# Designing a minibinder against a Yersinia fimbrial subunit

The target is alpha-related fimbriae minor subunit 1 from Yersinia aldovae.

Target sequence: MKKTLLSIVTMAILASSSVYAASVNKDIDVEVEVLSSVKMTMTSPTGVEIKQLKLDYDTTLGDGNYNISQPIEISSINGYNKVKLRLAEEFKLEESSGTGKEFTAVGVMVGGLAIDHTTDQTINLANGKANQVLTVAGKASVDALDGEVYTGTVKLVMEPSA

Starting binder sequence: QAMSREELIKLLRRLKKKFKNKKKMSKRRRRVLLFFISLLLKAGGFIAAANMAEPDNDNGDADEEVDAEEFREILSKLIEALQQ

Every structure and binding outcome here is computed rather than measured.

## Step 1: K27L+R28Q+N57S

On binder helix 2, Lys27 has no stable target contact and Arg28 grazes target Ser69, while loop residue Asn57 rests on target Leu113. Would these swaps improve predicted binding over the starting design?

Yes, and the variant becomes the incumbent. Gln28 hydrogen-bonds to target Ser69 and Thr135 and lies against Val133. Leu27 stays uninvolved, and Ser57 keeps the Leu113 contact. An amide pairing with two hydroxyls may explain the gain, though no swap is tested alone.

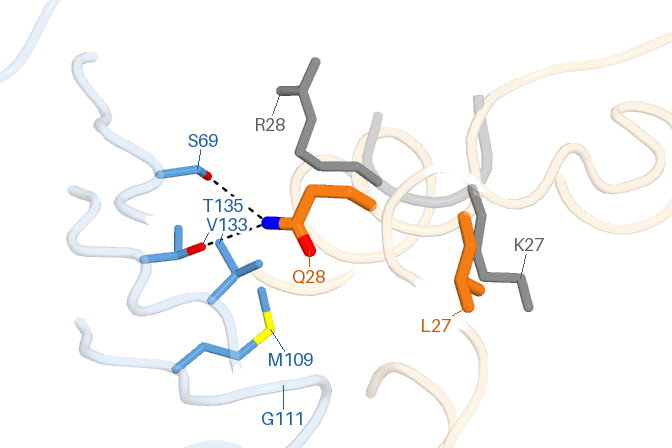
R28Q+K27L with target Ser69, Val133 and Thr135; old side chains are gray, new ones orange and target residues blue. Each close-up shows one of several predicted models, with close polar atoms joined by dashes; only those that persist from model to model count as bonds in the text.

## Step 2: F35L+L39H

On helix 2, Phe35 covers target Gly107, Val108, Met109, Ala114 and Ala137, and Leu39 meets target Val106 and Gly107. Is this pair estimated to strengthen, weaken or preserve binding?

It weakens binding greatly, by this estimate, and is dropped. No reliable bound arrangement emerges, so the new contacts are unknown. Losing a broad ring and adding polarity probably suit this nonpolar patch poorly.

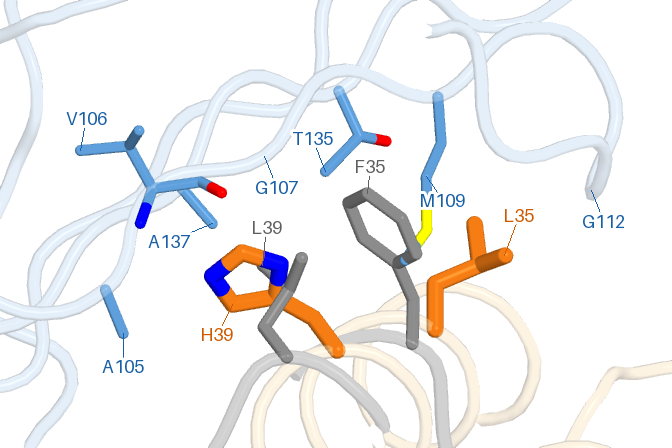
F35L+L39H with target Val106, Gly107, Met109 and Ala137.

## Step 3: L15H+F19S+F36D

On helix 1, Leu15 touches target Thr60 and Leu61, and Phe19 touches Thr60. Phe36, on helix 2, lies against target Leu61, Asn65, Gly138 and Lys139. What do the swaps do to predicted binding?

Nothing notable, so the incumbent stays. His15 keeps both partners, while Ser19 loses contact. Asp36 retains Leu61 and hydrogen-bonds to target Asn67, but sits near the target's like-charged Asp58. Gains and losses may cancel.

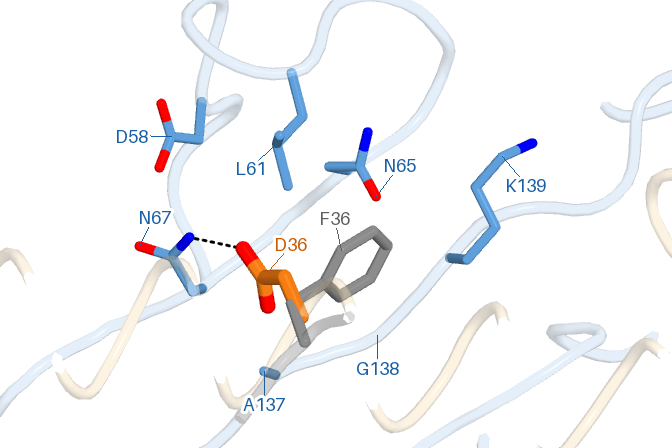
F36D with target Asp58, Leu61 and Asn67.

## Step 4: L33M+L39D

Leu33 on helix 2 touches target Leu61, and Leu39 sits on target Val106 and Gly107. Would one expect this variant to bind less well than the incumbent?

Yes, much weaker binding is expected, and it is set aside. The binder cannot be placed with confidence. Burying a carboxylate against nonpolar residues is a likely cost, although Met33 may contribute.

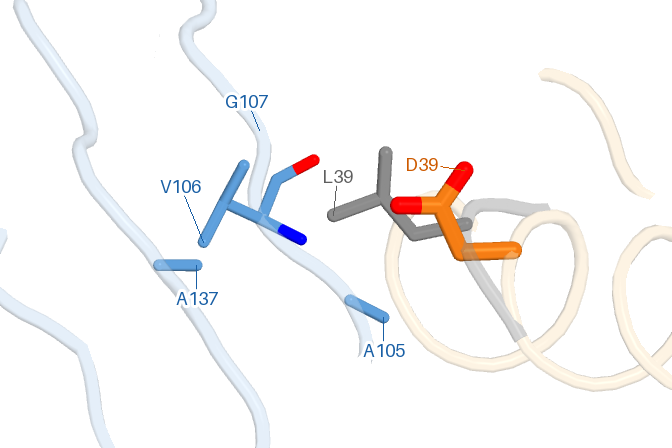
L39D with target Ala105, Val106 and Gly107.

## Step 5: F36Q+E80A

Phe36 contacts target Leu61, Asn65, Gly138 and Lys139, whereas Glu80 on helix 4 has no lasting target partner. Would adopting this variant improve predicted binding?

Yes, by a large margin, and it becomes the incumbent. Gln36 fits against target Leu61, Asn65 and Ala137, hydrogen-bonding to Asn65, Asn67 and the backbones of Tyr66 and Gly138. Ala80 remains uninvolved. Binder Val32 now reaches Asn67, and binder Leu39 and Ala43 reach target Ala105. Replacing the bulky ring with an uncharged side chain may let helix 2 seat better.

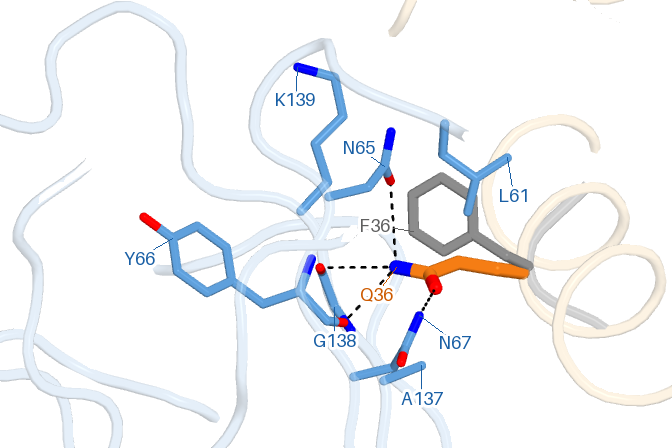
F36Q with target Asn65, Tyr66, Asn67 and Gly138.

## Step 6: F35A+P55E+S57D

Phe35 spans the patch around target Met109. In the binder's loop, Pro55 brushes target Met109 and Gly112, and Ser57 brushes target Gly111 and Leu113. Is binding predicted to strengthen, weaken or hold?

It is predicted to weaken, and the incumbent stays. Ala35 reaches only Met109, neither loop replacement holds a contact, and binder Gln28 loses its partners. A methyl group probably leaves too much of the patch uncovered.

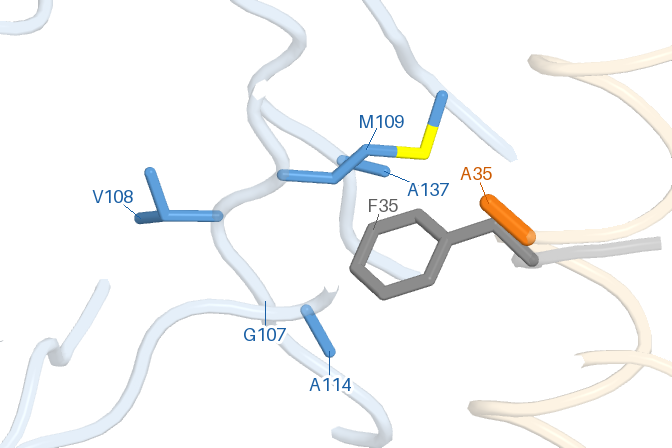
F35A with target Gly107, Val108, Met109, Ala114 and Ala137.

## Step 7: R31T+Q36V+I37M

Along helix 2, Arg31 touches target Met109, Gly111 and Gly112, Gln36 holds its hydrogen-bond network, and Ile37 skims target Leu61. What happens to modelled binding?

It holds steady, and the incumbent remains. Thr31 keeps only Met109, Val36 keeps only Leu61, and Met37 has no stable contact. Gln28 also disengages. The contacts do not explain this tolerance, which suggests that step 5 may owe more to removing the ring than to adding hydrogen bonds.

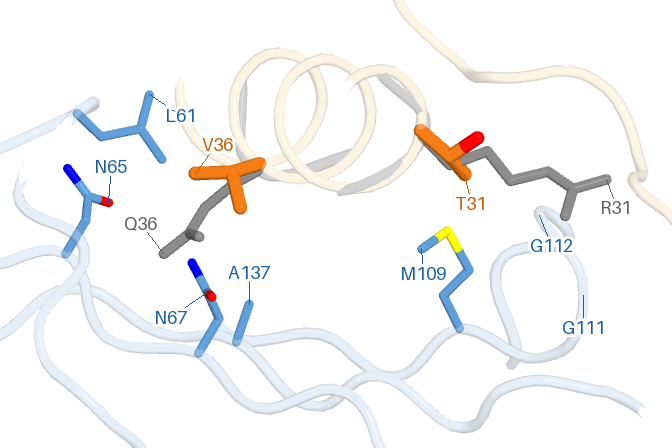
Q36V+R31T with target Leu61, Asn65, Asn67 and Met109.

## Step 8: R14Y+F19L+L39F

Arg14 on helix 1 forms a salt bridge with target Asp63 and hydrogen-bonds to the Leu61 backbone. Phe19 touches target Thr60, and Leu39 covers target Ala105 through Gly107. Should one anticipate weaker binding than the incumbent's?

Yes, far weaker binding is anticipated, so the swaps are discarded. Tyr14 only grazes target Thr59 and Thr60, Leu19 loses contact, and Phe39 misses Val106. Both the lost salt bridge and an ill-fitting ring at 39 could contribute.

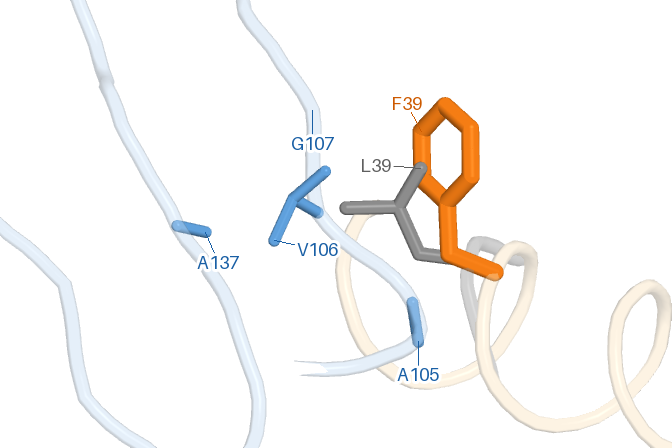
L39F with target Ala105, Val106 and Gly107.

## Step 9: V32L+F35I+A62F

Val32 on helix 2 meets target Asn67, Phe35 covers its nonpolar patch, and loop residue Ala62 skims target Val133. Does the best estimate point to stronger, weaker or unchanged binding?

Weaker, by this estimate, and the incumbent stands. Leu32 keeps Asn67, and Phe62 settles against target Pro71 and Val133. Ile35, however, touches only target Met109 and Thr135, and Gln28 loses its partners. A branched side chain seems a poor substitute for the flat ring.

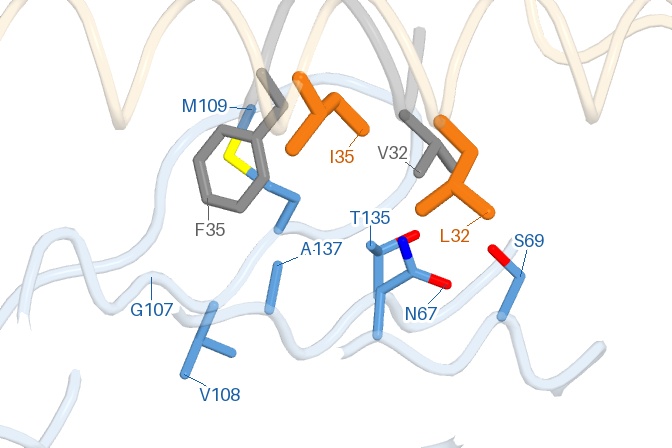
F35I+V32L with target Asn67, Met109 and Thr135.

## Step 10: F19Y+R29H+A43E

Phe19 rests on target Thr60. On helix 2, Arg29 forms a salt bridge with target Asp58 and hydrogen-bonds to Thr60, while Ala43 touches target Ala105. What do these swaps do to computed binding?

Little, and they are not kept. Tyr19 and His29 merely brush Thr60, while Glu43 retains Ala105 and hydrogen-bonds to target Thr104. Either that bond offsets the losses or these contacts matter little.

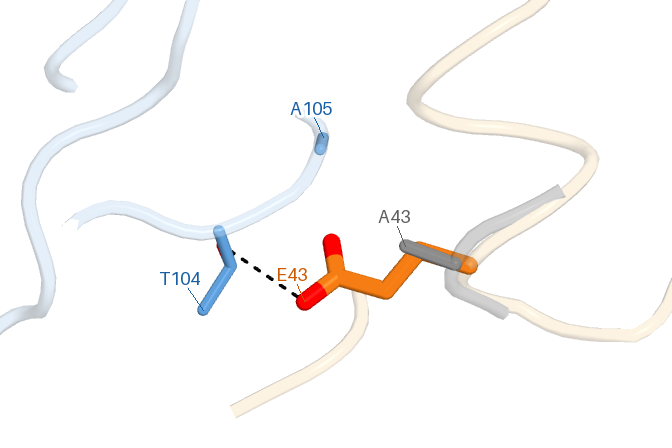
A43E with target Thr104 and Ala105.

## Step 11: F19Y+V32Y+P55L

Phe19 meets target Thr60, Val32 meets target Asn67, and Pro55 grazes target Met109 and Gly112. How does predicted binding respond?

It weakens, leaving the incumbent in place. Tyr19 loses contact and Leu55 skims Gly112. Tyr32 brushes target residues including Asp58, Asn67 and Met109 without settling on any, and binder Arg14 loses its salt bridge and hydrogen bond. The large ring at 32 may disturb how the helices sit.

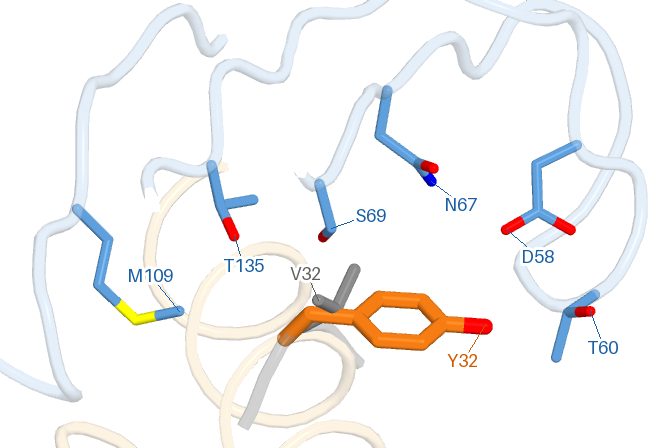
V32Y with target Asp58, Thr60, Asn67 and Met109.

## Step 12: F35Y+P55G

Phe35 lies across target Gly107, Val108, Met109, Ala114 and Ala137, while Pro55 lightly touches target Met109 and Gly112. Would one expect a loss of binding relative to the incumbent?

No, comparable binding is expected, and the incumbent stays. Tyr35 keeps all those partners except Ala137 and hydrogen-bonds to the Val108 backbone. Gly55 has no stable contact. The aromatic ring appears to be what counts, with no evident benefit from the hydroxyl.

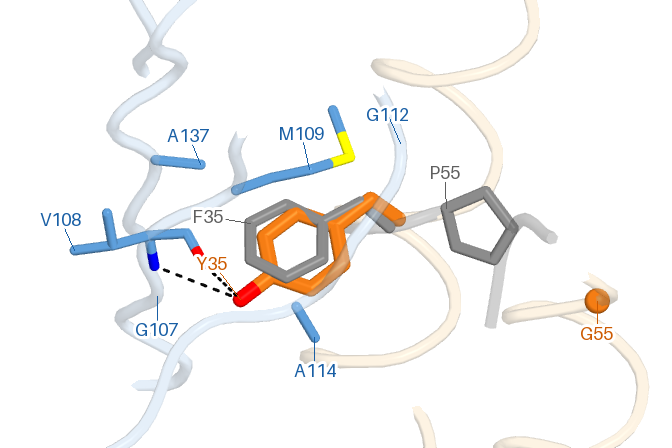
F35Y+P55G with target Val108, Met109 and Gly112.

## Step 13: R29E+S57N

Arg29 bonds to target Asp58 and Thr60, and Ser57 skims target Gly111 and Leu113. Would trading the incumbent for this variant improve predicted binding?

No, it is a lateral change and is not adopted. Glu29 has no lasting contact, and Asn57 grazes target Gly111 and Gly112. Since even charge reversal is tolerated, the Asp58 salt bridge looks dispensable.

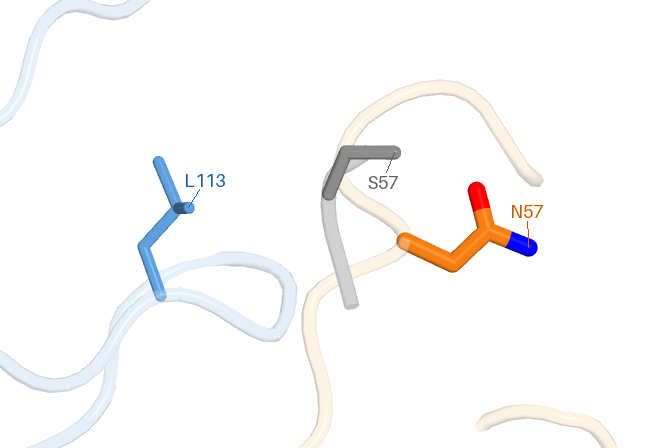
S57N with target Leu113.

## Step 14: R14S+R29N+Q36Y

Arg14 and Arg29 pair with target Asp63 and Asp58 respectively, and Gln36 hydrogen-bonds to target Asn65, Tyr66, Asn67 and Gly138. Are the swaps estimated to strengthen, weaken or preserve binding?

They weaken it, by this estimate, and are dropped. Ser14 and Asn29 disengage. Tyr36 touches target Leu61, Asn65, Gly138 and Lys139, as phenylalanine did. Given step 13, the restored ring or the loss of Arg14 is the likelier cause.

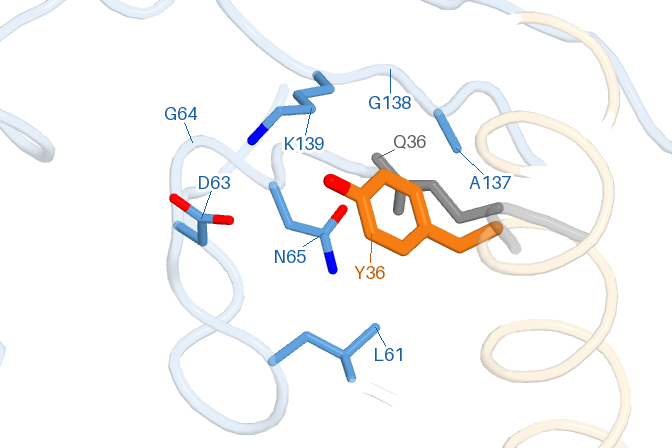
Q36Y with target Leu61, Asn65, Gly138 and Lys139.

## Step 15: M3Q+L39P+L40F

Met3, in the binder's opening loop, and Leu40, on helix 2, both touch target Lys139. Leu39 covers target Ala105 through Gly107. What does this combination do to predicted binding?

It weakens it sharply, and the incumbent stays. Gln3 only grazes Lys139, while Phe40 keeps it and adds target Asn65 and Ala105. Pro39 retains Ala105 alone. Proline covers less surface and lacks a backbone hydrogen-bond donor, so it may also distort the helix.

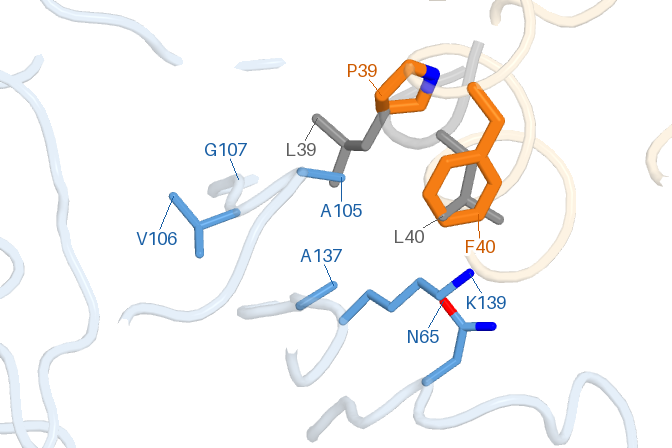
L40F+L39P with target Asn65, Ala105, Val106 and Lys139.

## What this target wants from a binder

The best design comes from step 5. It carries K27L+R28Q+F36Q+N57S+E80A and is predicted to bind far better than the start.

Final binder sequence: QAMSREELIKLLRRLKKKFKNKKKMSLQRRRVLLFQISLLLKAGGFIAAANMAEPDSDNGDADEEVDAEEFREILSKLIAALQQ

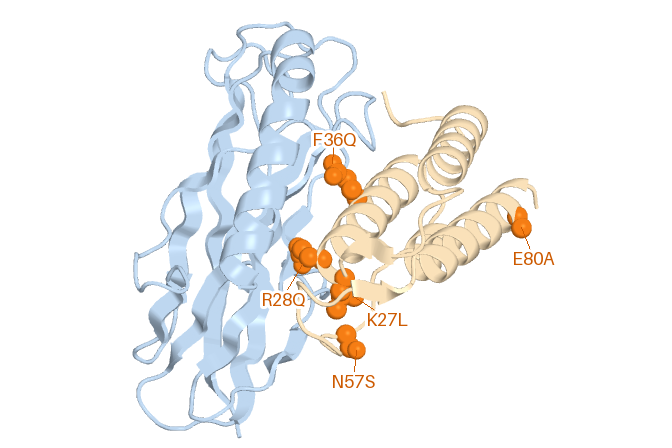
The final complex, with the target pale blue, the binder pale orange and side chains that differ from the start as orange spheres.

The predictions favor an interface carried by binder helix 2, although every preference is inferred from grouped swaps. They favor an aromatic ring at 35, phenylalanine or tyrosine, over target Gly107 through Met109. Variants with alanine, leucine or isoleucine there lose ground. At 39 they favor leucine against target Ala105 through Gly107, and every variant with histidine, aspartate, phenylalanine or proline fares far worse.

At 36 they favor a modest, uncharged side chain. Glutamine offers hydrogen bonds around target Asn65 and Asn67, yet a valine variant does about as well. Aromatic rings are best avoided there, as is tyrosine at 32.

On helix 1, Arg14 seems worth keeping opposite target Asp63, since each variant that loses this salt bridge fares worse. Elsewhere on the binder, Gln28 may help, though its contacts are not essential, and positions 19, 29, 55 and 57 tolerate change.